# An antibody Fv against a creatinase N-terminal domain protein

The surface covered by the binder comprised one face of a helix, a lysine-bearing loop, an acidic stretch running into a strand, and a neighbouring patch of nonpolar side chains. It belonged to a creatinase N-terminal domain-containing protein from Oribacterium sp. oral taxon 078, of which the sequence below may be a single domain. All structures and changes in binding described here were computed, not measured.

Target: MERKRESRLSELSQIVSLLLEKKPETEFLLLSPLRSSYLSGDYGLLVTACDRELYLDLSEEEAFLPVPELREQIEEDLSAFPSGEEREKRRLLGAELYEAELERFFSELCSELGERLLAEGRRVFFGFGIYMERVDPLFSSGELSLS

Starting Fv: VH: DVQLQESGPSLVKPSQTLSLTCSVTGDSITKYRLSWIRKFPGNRLEYMGYVRGKDTTYYNPSLKSRISITRDTSKNQYYLDLNSVTTEDTATYYCANLTRNYWGQGTLVTVSA VL: DIVLTQSPATLSVTPGNSVSLSCRASQSVINQLHWYQQKSHESPRLLIKYASILQSGIPSRFSGSGSGTDFTLSINSVETEDFGMYFCQQSISDLYTFGGGTKLEIK

In silico complex, binder last:
């Protein structure tokens, strides 16, 4: 994960800039793992740009941020199990651990990007969680809050 | 389920305005982003533009002088107006919400004298 | 404009064989690249979102790969219902663009 920190930050920055251009009224940028991507082996995060209605904001914009280095780590961890159904069961069973690693890693990136945006006069809240279920804060610039 | 359906004339004369309606059922369209896409003979697809909440629009620059995309939330409808059409505007026109992957069935509009 | 170039323009295949369809972008789209199938007289059908994410209801013989500028749609063991047009589409900018398409036909 750390070897590619600069690449992921650059791509996250590009995606955030895209979303803010598409939806200037964005107050919240919500990062969520796409569990369907685990089955394809392309681990990553859906980034959703919302107003204060969060996932109830029907004008939301989204993009996907791939994290290919996580794929390498997961496939190495799973190599100890027989291929096929058992390995895929183990992949799904460990999903919460992989998501926690993503949250930890992107908490640092979102803090750095959030500070840059704030220095440019742009206020956003970065959150992490399961799509449509929960949001844990990663960065907040001033008056924005959840709920 | 959300359904989108295009309606309007199938024949339009050159220099006239092509006007189409996209009717949405199964949900309110107050905040939906709705796009118009067309497919020319020969299977080339062209993105035309969108309208979203607060009537914010985006138009393909190649069409910007001729296109208008609007909506009426009380009727749950979106509208496409394309002015000053030529035979090169003959295409199948689709309304869609690309983020949610909702597509209308498409309507063929022929521009002919 | 971001130009998406698809190749080949036409691909003839015997059912049961596997094929790959190419989409090249004129500049990086990261992974904001999507694949559609369109059969005659039907609306486009989304197969793959974000380069590699298989959509619900799409057979597992379809898969996508690539990032940046070079993308591939693969069909393992083509079936007769798979013939039709295939389009890539990018969403990195507000001006969405589509590739010129690949026609998959049964040999």
């Amino acid at each position: 994960m750390e070897r590619k920190r600069e690449s992921r930050l650059s791509e996250l920055s590009q995606i955030v800039s895209l979303l803010l251009e598409k939806k200037p009224e964005t107050e919240f940028l919500l990062l969520s793992p796409l569990r369907s991507s685990y089955l394809s082996g392309d681990y990553g995060l859906l980034v959703t740009a919302c107003d204060r209605e969060l996932y109830l904001d029907l004008s939301e914009e989204e993009a996907f941020l791939p994290v290919p280095e996580l794929r390498e780590q997961i496939e190495e961890d799973l190599s100890a199990f027989p291929s096929g159904e058992e390995r895929e069961k183990r992949r799904l069973l460990g999903a919460e651990l992989y998501e926690a690693e993503l949250e930890r890693f992107f908490s640092e990136l979102c803090s750095e990007l959030g500070e840059r945006l704030l220095a440019e006069g742009r206020r956003v809240f970065f959150g992490f969680g399961i799509y449509m279920e929960r949001v844990d804060p990663l960065f907040s610039s001033g008056e924005l809050s959840l709920s | 389920d959300v359904q989108l359906q295009e309606s309007g004339p199938s024949l339009v004369k050159p220099s006239q305005t092509l006007s189409l309606t996209c009717s949405v059922t199964g949900d309110s369209i107050t905040k939906y982003r709705l796009s118009w896409i067309r497919k020319f003979p020969g299977n080339r697809l062209e993105y035309m533009g969108y309208v979203r909440g607060k009537d914010t629009t985006y138009y393909n620059p190649s069409l910007k002088s001729r296109i208008s995309i609007t909506r009426d939330t009380s009727k749950n409808q979106y509208y496409l107006d394309l002015n000053s059409v030529t035979t090169e505007d003959t295409a199948t026109y689709y309304c869609a919400n690309l983020t949610r992957n909702y597509w209308g069935q498409g309507t063929l509009v022929t521009v002919s004298a | 404009d971001i130009v998406l170039t698809q190749s080949p323009a036409t691909l003839s295949v015997t059912p049961g064989n596997s094929v790959s369809l190419s989409c090249r972008a004129s500049q990086s789209v990261i992974n904001q690249l999507h694949w559609y199938q369109q059969k005659s007289h039907e609306s486009p059908r989304l197969l793959i979102k974000y380069a590699s994410i298989l959509q619900s209801g799409i057979p597992s013989r379809f898969s996508g790969s690539g990032s940046g500028t070079d993308f591939t749609l693969s069909i393992n063991s083509v079936e007769t219902e798979d013939f039709g047009m295939y389009f890539c589409q990018q969403s990195i900018s507000d001006l969405y663009t589509f590739g010129g398409g690949t026609k998959l036909e049964i040999k």

Heavy- and light-chain residues carry the prefixes H: and L:, and target residues carry none. Numbering is sequential along each chain and follows no antibody scheme.

At the outset, the heavy chain offered basic side chains to target carboxylates, pairing H:K31 with D51, H:R33 with E61, H:R52 with E25 and H:R100 with E60. The light chain lay against Q14, I15 and L18 on the helix and A63, F64 and P66 on the strand. Each mutant was made from the best design so far and compared with it.

## The L58–S59 loop and the helix

For the first mutant, combining H:G53S and L:I92H, predicted binding was higher. In CDR-H2, glycine had made no stable contact, whereas serine brushed S59. In CDR-L3, histidine rested on L18 as isoleucine had. Elsewhere, H:R52 settled against S59 and hydrogen bonds formed from H:R100 to Y131 and from L:N31 to the F64 backbone, while the H:K31–D51 salt bridge disappeared. This comparison could not divide the credit, and both changes were carried forward.

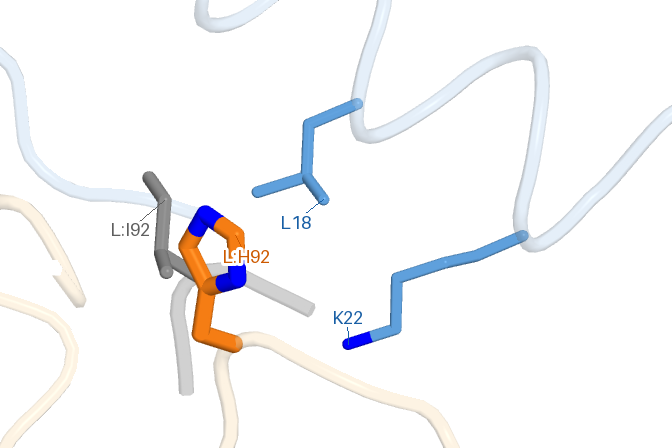
L:I92H beside L18 and K22, with the old side chain in gray, the new one in orange and target residues in blue. Throughout, dashed lines are the polar contacts of just the one model drawn; the discussion ignores those that don't recur across predictions.

The pair H:Y32L and H:S53L was flagged for a large predicted loss of affinity. H:Y32, in CDR-H1, had packed against L58, and H:S53 had lain at the edge of S59. With leucine at both positions, the Fv could not be placed reliably on the target. Crowding at the formerly small residue was one possibility, but neither change could be blamed individually, and both were discarded.

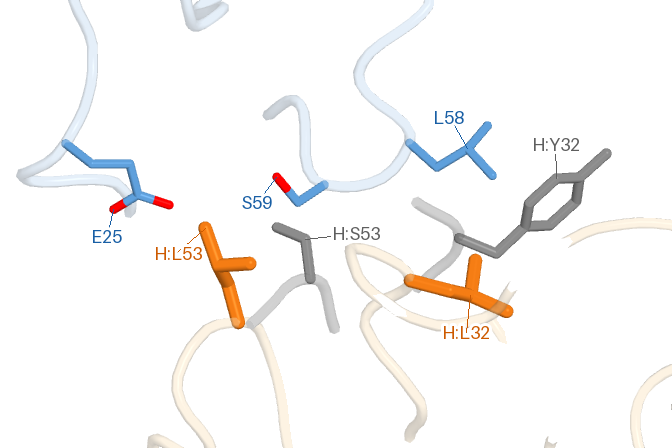
H:Y32L and H:S53L with E25, L58 and S59.

Calculation for L:D94R indicated improved binding. The CDR-L3 aspartate had sat close to E61, placing two negative charges together, while the arginine only grazed K22. With so little new contact, relief of repulsion was the likeliest explanation. L:R94 was retained.

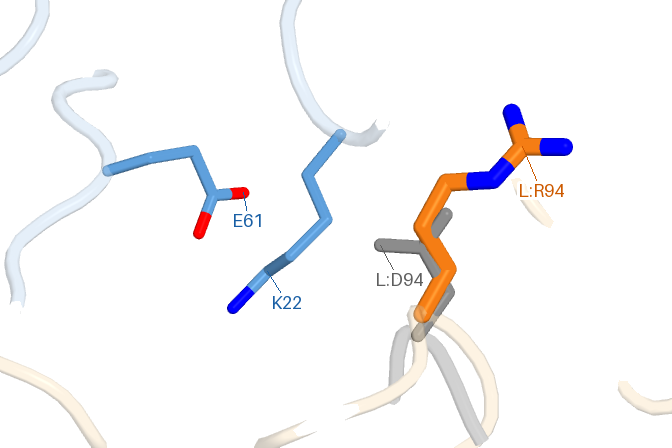
L:D94R near K22 and E61.

When L:H92Y was introduced, predicted binding held steady. Tyrosine lay on L18 just as histidine had, suggesting that either ring could cover this nonpolar spot on the helix. Histidine was kept.

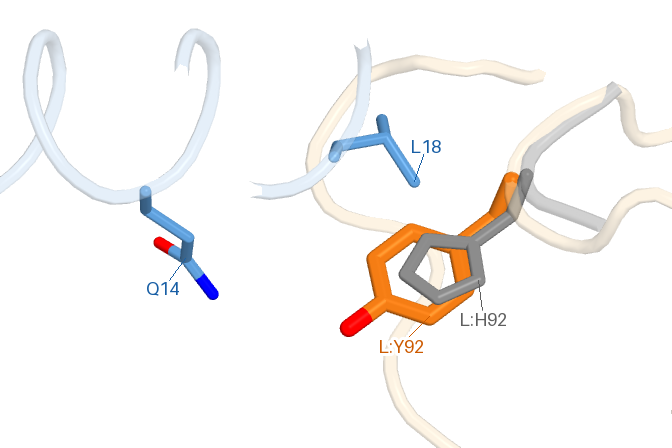
L:H92Y beside Q14 and L18.

Evaluation of L:H92W showed that it hurt predicted binding. The larger ring reached Q14 as well as L18, and packing appeared between H:T99 and E60 and between L:N31 and P66, but L:Q32 lost contact with L18. The indole may have been too bulky to share the helix with its neighbours. Despite its added contacts, the mutant was rejected.

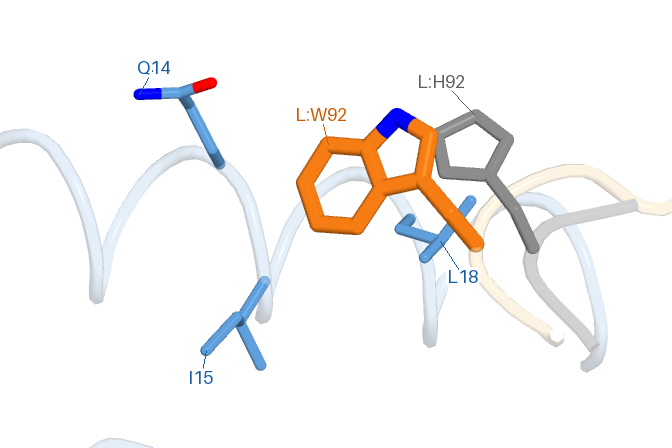
L:H92W with Q14, I15 and L18.

## The acidic stretch and its surroundings

For H:K31F together with L:L54E, predicted binding was far lower. The CDR-H1 lysine had packed against E53 and L56, formed a salt bridge with E53, and made main-chain hydrogen bonds with L58 and S59. L:L54, in CDR-L2, had only skimmed S40. The mutant yielded no dependable complex. Loss of the well-connected lysine was the more obvious suspect, although the pair did not isolate it. Neither change was kept.

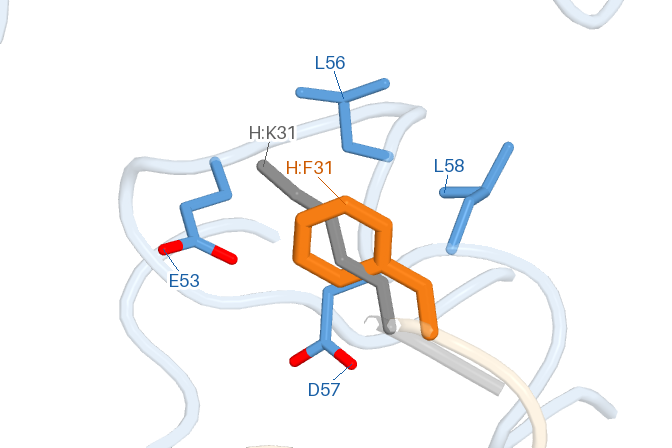
H:K31F with E53, L56, D57 and L58.

H:Y32I appeared to leave predicted affinity unchanged. Tyrosine's packing on L58 dwindled to a glancing contact with isoleucine, so the aromatic ring seemed dispensable. This tolerance cast suspicion on H:S53L in the earlier double mutant, though isoleucine and leucine need not behave alike. Tyrosine stayed.

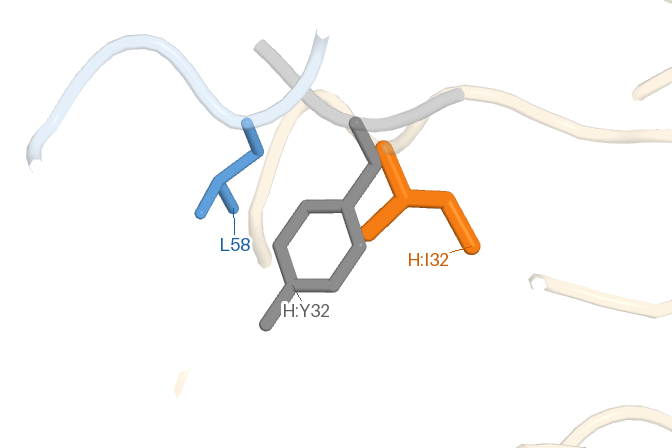
H:Y32I beside L58.

The prediction for H:R52Q with H:R100L was severely impaired binding. H:R52, in CDR-H2, had paired with E25 while lying near the like-charged K23, and H:R100, in CDR-H3, had paired with E60. Neither replacement could form a salt bridge, and no credible binding arrangement emerged. The cost of each change remained unresolved, and both were dropped.

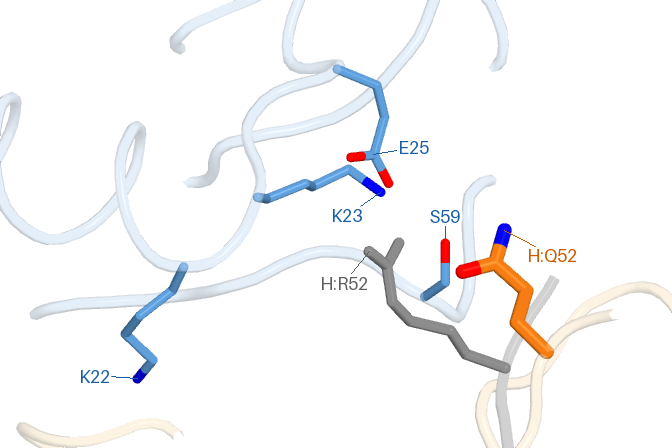
H:R52Q with K22, K23, E25 and S59.

## The light-chain loops

On introduction of L:Y96V, modelled binding stayed about level. The CDR-L3 tyrosine had only a marginal contact with E61 in this design, and the shorter valine made no lasting contact. L:Q32 also left L18. Apparently little depended on the tyrosine at this stage, but nothing favored replacing it.

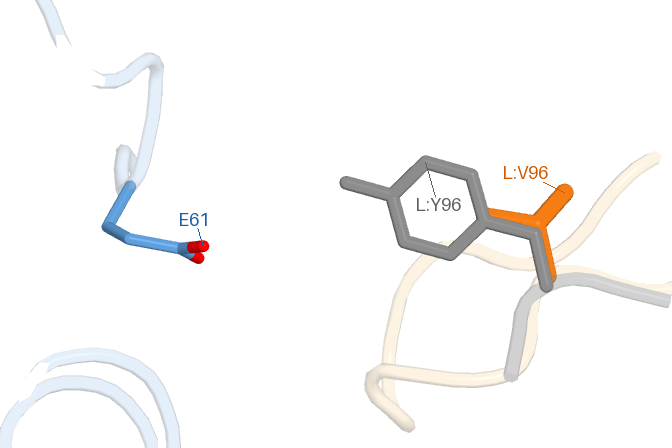
L:Y96V near E61.

L:S52T neither helped nor hurt computed binding. The CDR-L2 serine had lightly touched S40 and D42, and threonine touched only D42, just as lightly. Keeping the hydroxyl while adding a methyl group seemed to matter little at such a loose contact. Serine remained.

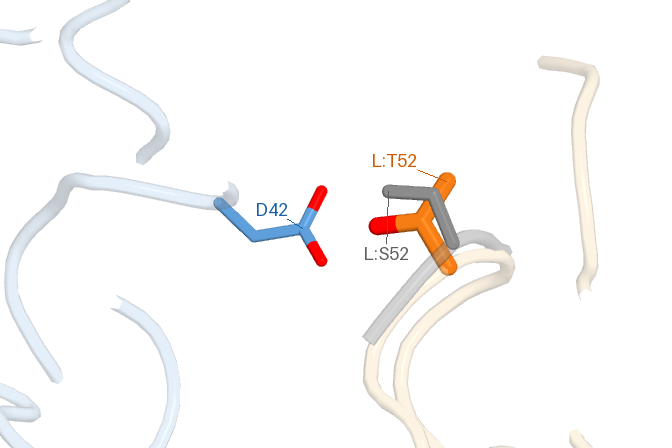
L:S52T beside D42.

For the reversion L:H92I, predicted binding was steady, although the Fv shifted on the target. Isoleucine packed against Q14, whereas histidine had covered L18. H:K31 gained packing on S59 and H:R52 a hydrogen bond to the K22 backbone, but H:R33 approached the positive charge of K22. The L:Q32–L18 and L:I53–D42 contacts were lost, as was the backbone hydrogen bond from L:S91 to K22. The even outcome suggested that H:G53S had supplied the first mutant's gain, with the caveat that L:R94 was now present. Histidine was retained.

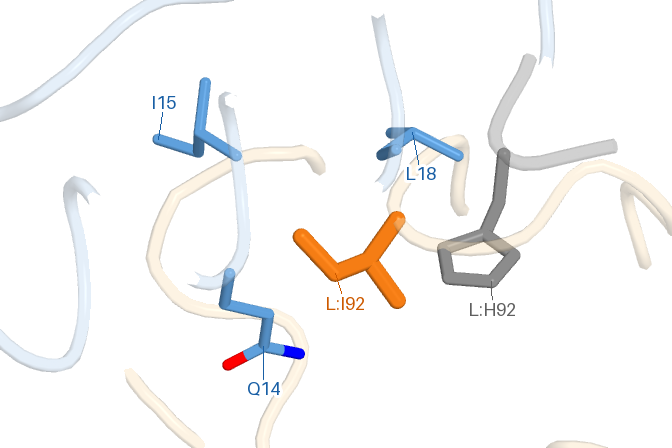
L:H92I with Q14, I15 and L18.

## The CDR1 loops and their neighbours

H:K31L signalled a steep fall in predicted affinity. In place of the lysine's contacts with E53, L56, L58 and S59, there was no trustworthy interface to inspect. This single change showed that replacing the lysine could suffice for a loss like that of the phenylalanine-containing pair. Leucine can make the same main-chain hydrogen bonds, so the difference presumably lay in lysine's flexibility or its positive charge beside an acidic surface. Lysine was kept.

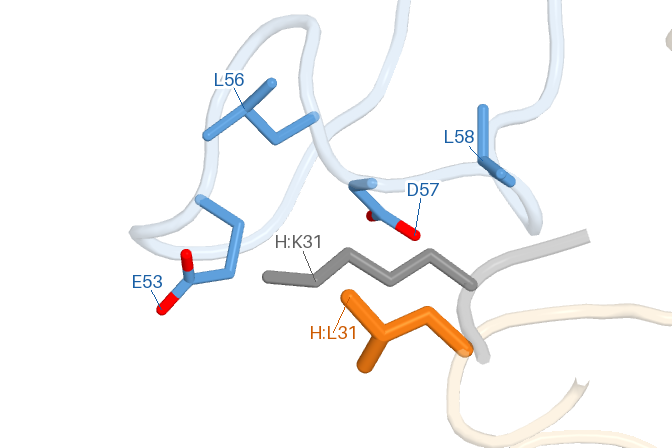
H:K31L with E53, L56, D57 and L58.

Modelling of L:N31H gave improved binding. The CDR-L1 asparagine had hydrogen-bonded to the F64 backbone, whereas histidine packed against F64 and P66. L:Q32 took over the bond to that backbone, and the L:H92 main chain gained one to K22. Packing was lost between H:T99 and E62, L:Q32 and L18, and L:I53 and D42. A flat ring probably suited the phenylalanine and proline surface, especially with a neighbour satisfying the exposed backbone. The change was carried forward.

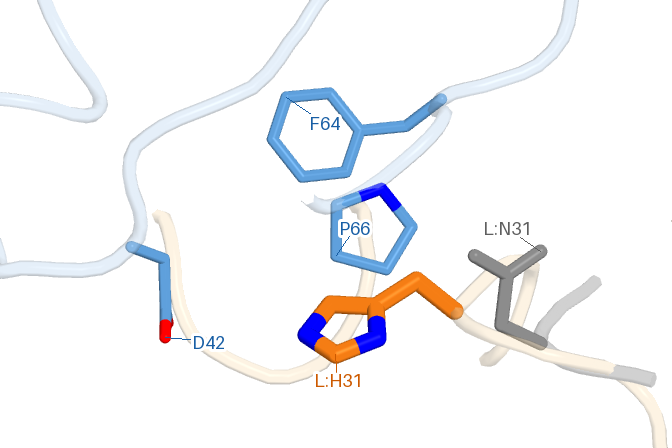
L:N31H with D42, F64 and P66.

When L:I30W and L:Y50E were introduced together, predicted binding declined sharply. L:I30 had nestled among E11, Q14, I15 and P66, while L:Y50, in CDR-L2, had covered L46, A63 and F64. The mutant had no well-defined position on the target. Tryptophan might have overfilled the first site, or glutamate might have put a charge against the nonpolar second one. The two effects could not be separated, and the pair was rejected.

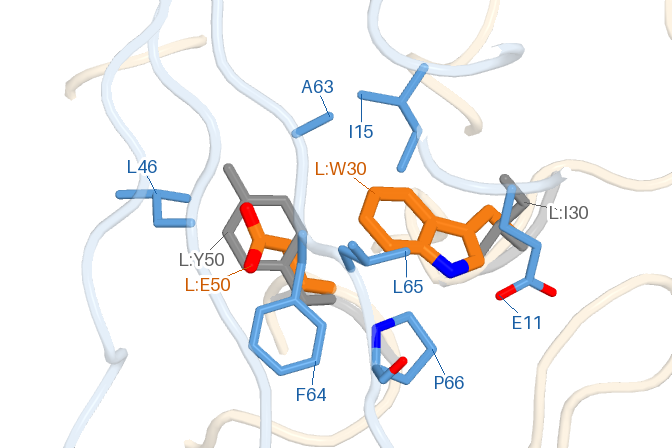
L:I30W and L:Y50E, overlaid on the earlier design's pose, with E11, I15, L46, A63, F64 and P66.

## CDR-H2 and CDR-H3

H:R52L was found to help predicted binding. Arginine had formed a salt bridge with E25 and packed on S59, whereas leucine packed on K23. H:R33 gained backbone hydrogen bonds with L58 and S59, and H:Y50 bonded to the K22 backbone, while the H:K31–E53 salt bridge and the L:H92–K22 bond were lost. Leucine plausibly suited the aliphatic part of K23 without bringing another positive charge into a lysine-bearing loop. The change was adopted, and it showed that the earlier double mutant's loss could not simply be attributed to removing H:R52.

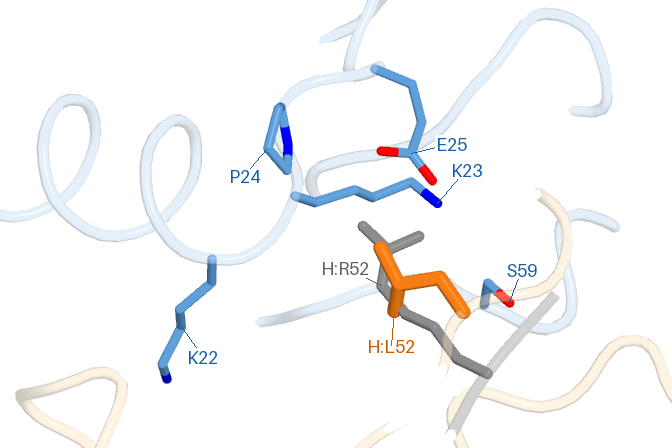
H:R52L with K22, K23, P24, E25 and S59.

For H:R100D, computed binding was much lower. Arginine's salt bridge with E60 vanished, aspartate found no stable partner, and the Fv shifted. H:L52 gained contact with S59, and L:I53 with D42 and F64, but H:Y32 left L58 and the H:K31–S59 and H:R33–L58 backbone bonds broke. Together with the earlier pair containing H:R100L, this suggested that a positive charge here anchored the heavy chain on the acidic stretch. Arginine stayed.

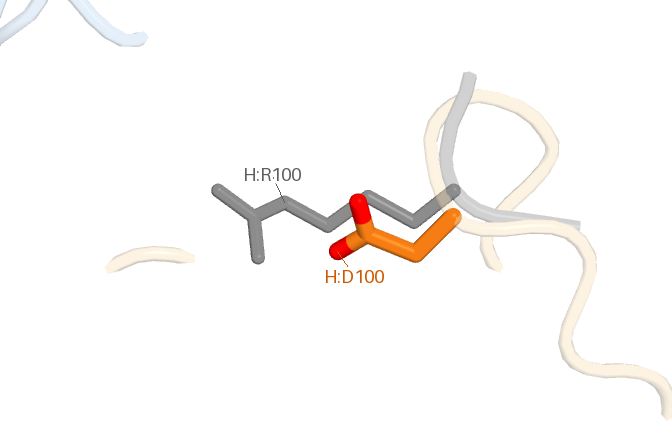
H:R100D, with the previous binder overlaid on the new pose and no target residue near enough to be drawn.

H:Y50Q registered as roughly neutral for predicted affinity. At this CDR-H2 position, glutamine preserved tyrosine's hydrogen bond to the K22 backbone, implying that a donor could serve without the ring. H:K31 regained its packing and salt bridge with E53 but lost a backbone bond to S59. H:R33 traded its own main-chain bonds with L58 and S59 for a bond to the S59 backbone. The change was not adopted.

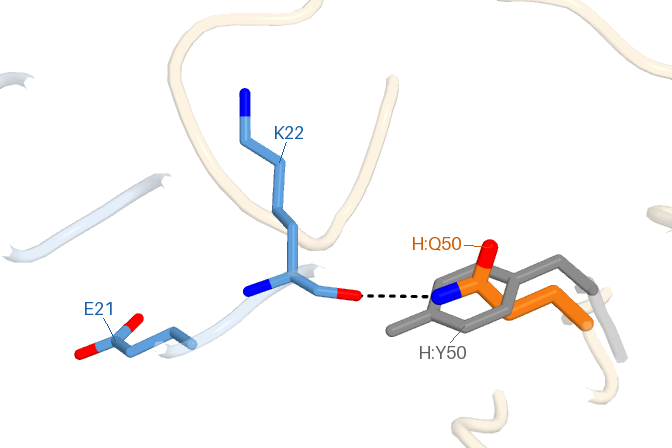
H:Y50Q beside E21 and K22.

## The interface as a whole

The best design overall carried H:R52L, H:G53S, L:N31H, L:I92H and L:D94R. It was predicted to bind far better than the starting Fv, with a confidently modelled interface.

Final Fv: VH: DVQLQESGPSLVKPSQTLSLTCSVTGDSITKYRLSWIRKFPGNRLEYMGYVLSKDTTYYNPSLKSRISITRDTSKNQYYLDLNSVTTEDTATYYCANLTRNYWGQGTLVTVSA VL: DIVLTQSPATLSVTPGNSVSLSCRASQSVIHQLHWYQQKSHESPRLLIKYASILQSGIPSRFSGSGSGTDFTLSINSVETEDFGMYFCQQSHSRLYTFGGGTKLEIK

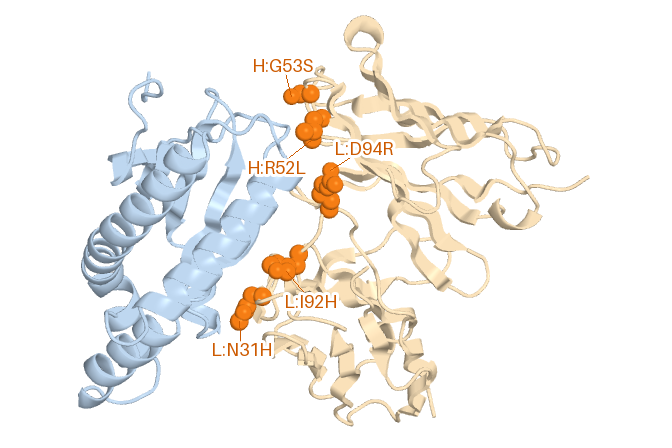
The final complex, with the target in pale blue, the binder in pale orange and side chains that differ from the start as orange spheres.

Along the acidic stretch, the predictions favored positive charge. H:R100 paired with E60, H:R33 with E61 and L:K49 with E62, though only the first was varied. L:R94, which finally paired with E21, was preferred to an aspartate near E61. Lysine was also favored at H:31, even though its salt bridge was absent from the final model, where it packed on L58 and bonded through its backbone to S59. Nearby, the small, polar H:S53 hydrogen-bonded to S59.

Beside K23, the predictions favored leucine over arginine at H:52, while tyrosine or glutamine at H:50 could bond to the K22 backbone. The nonpolar strand surface suited rings, with L:H31 on F64 and P66 and L:Y50 on L46, A63 and F64, and L:I30 bridged strand and helix. Position L:92 accepted histidine, tyrosine or isoleucine, and H:32, L:52 and L:96 each tolerated a substitution without benefit.

The predictions argued against acidic residues facing E60 or E61, hydrophobic replacements for H:K31, and tryptophan at L:92. Leucine at H:53, tryptophan at L:30 and glutamate at L:50 also warranted caution, although each was tested only as part of a pair.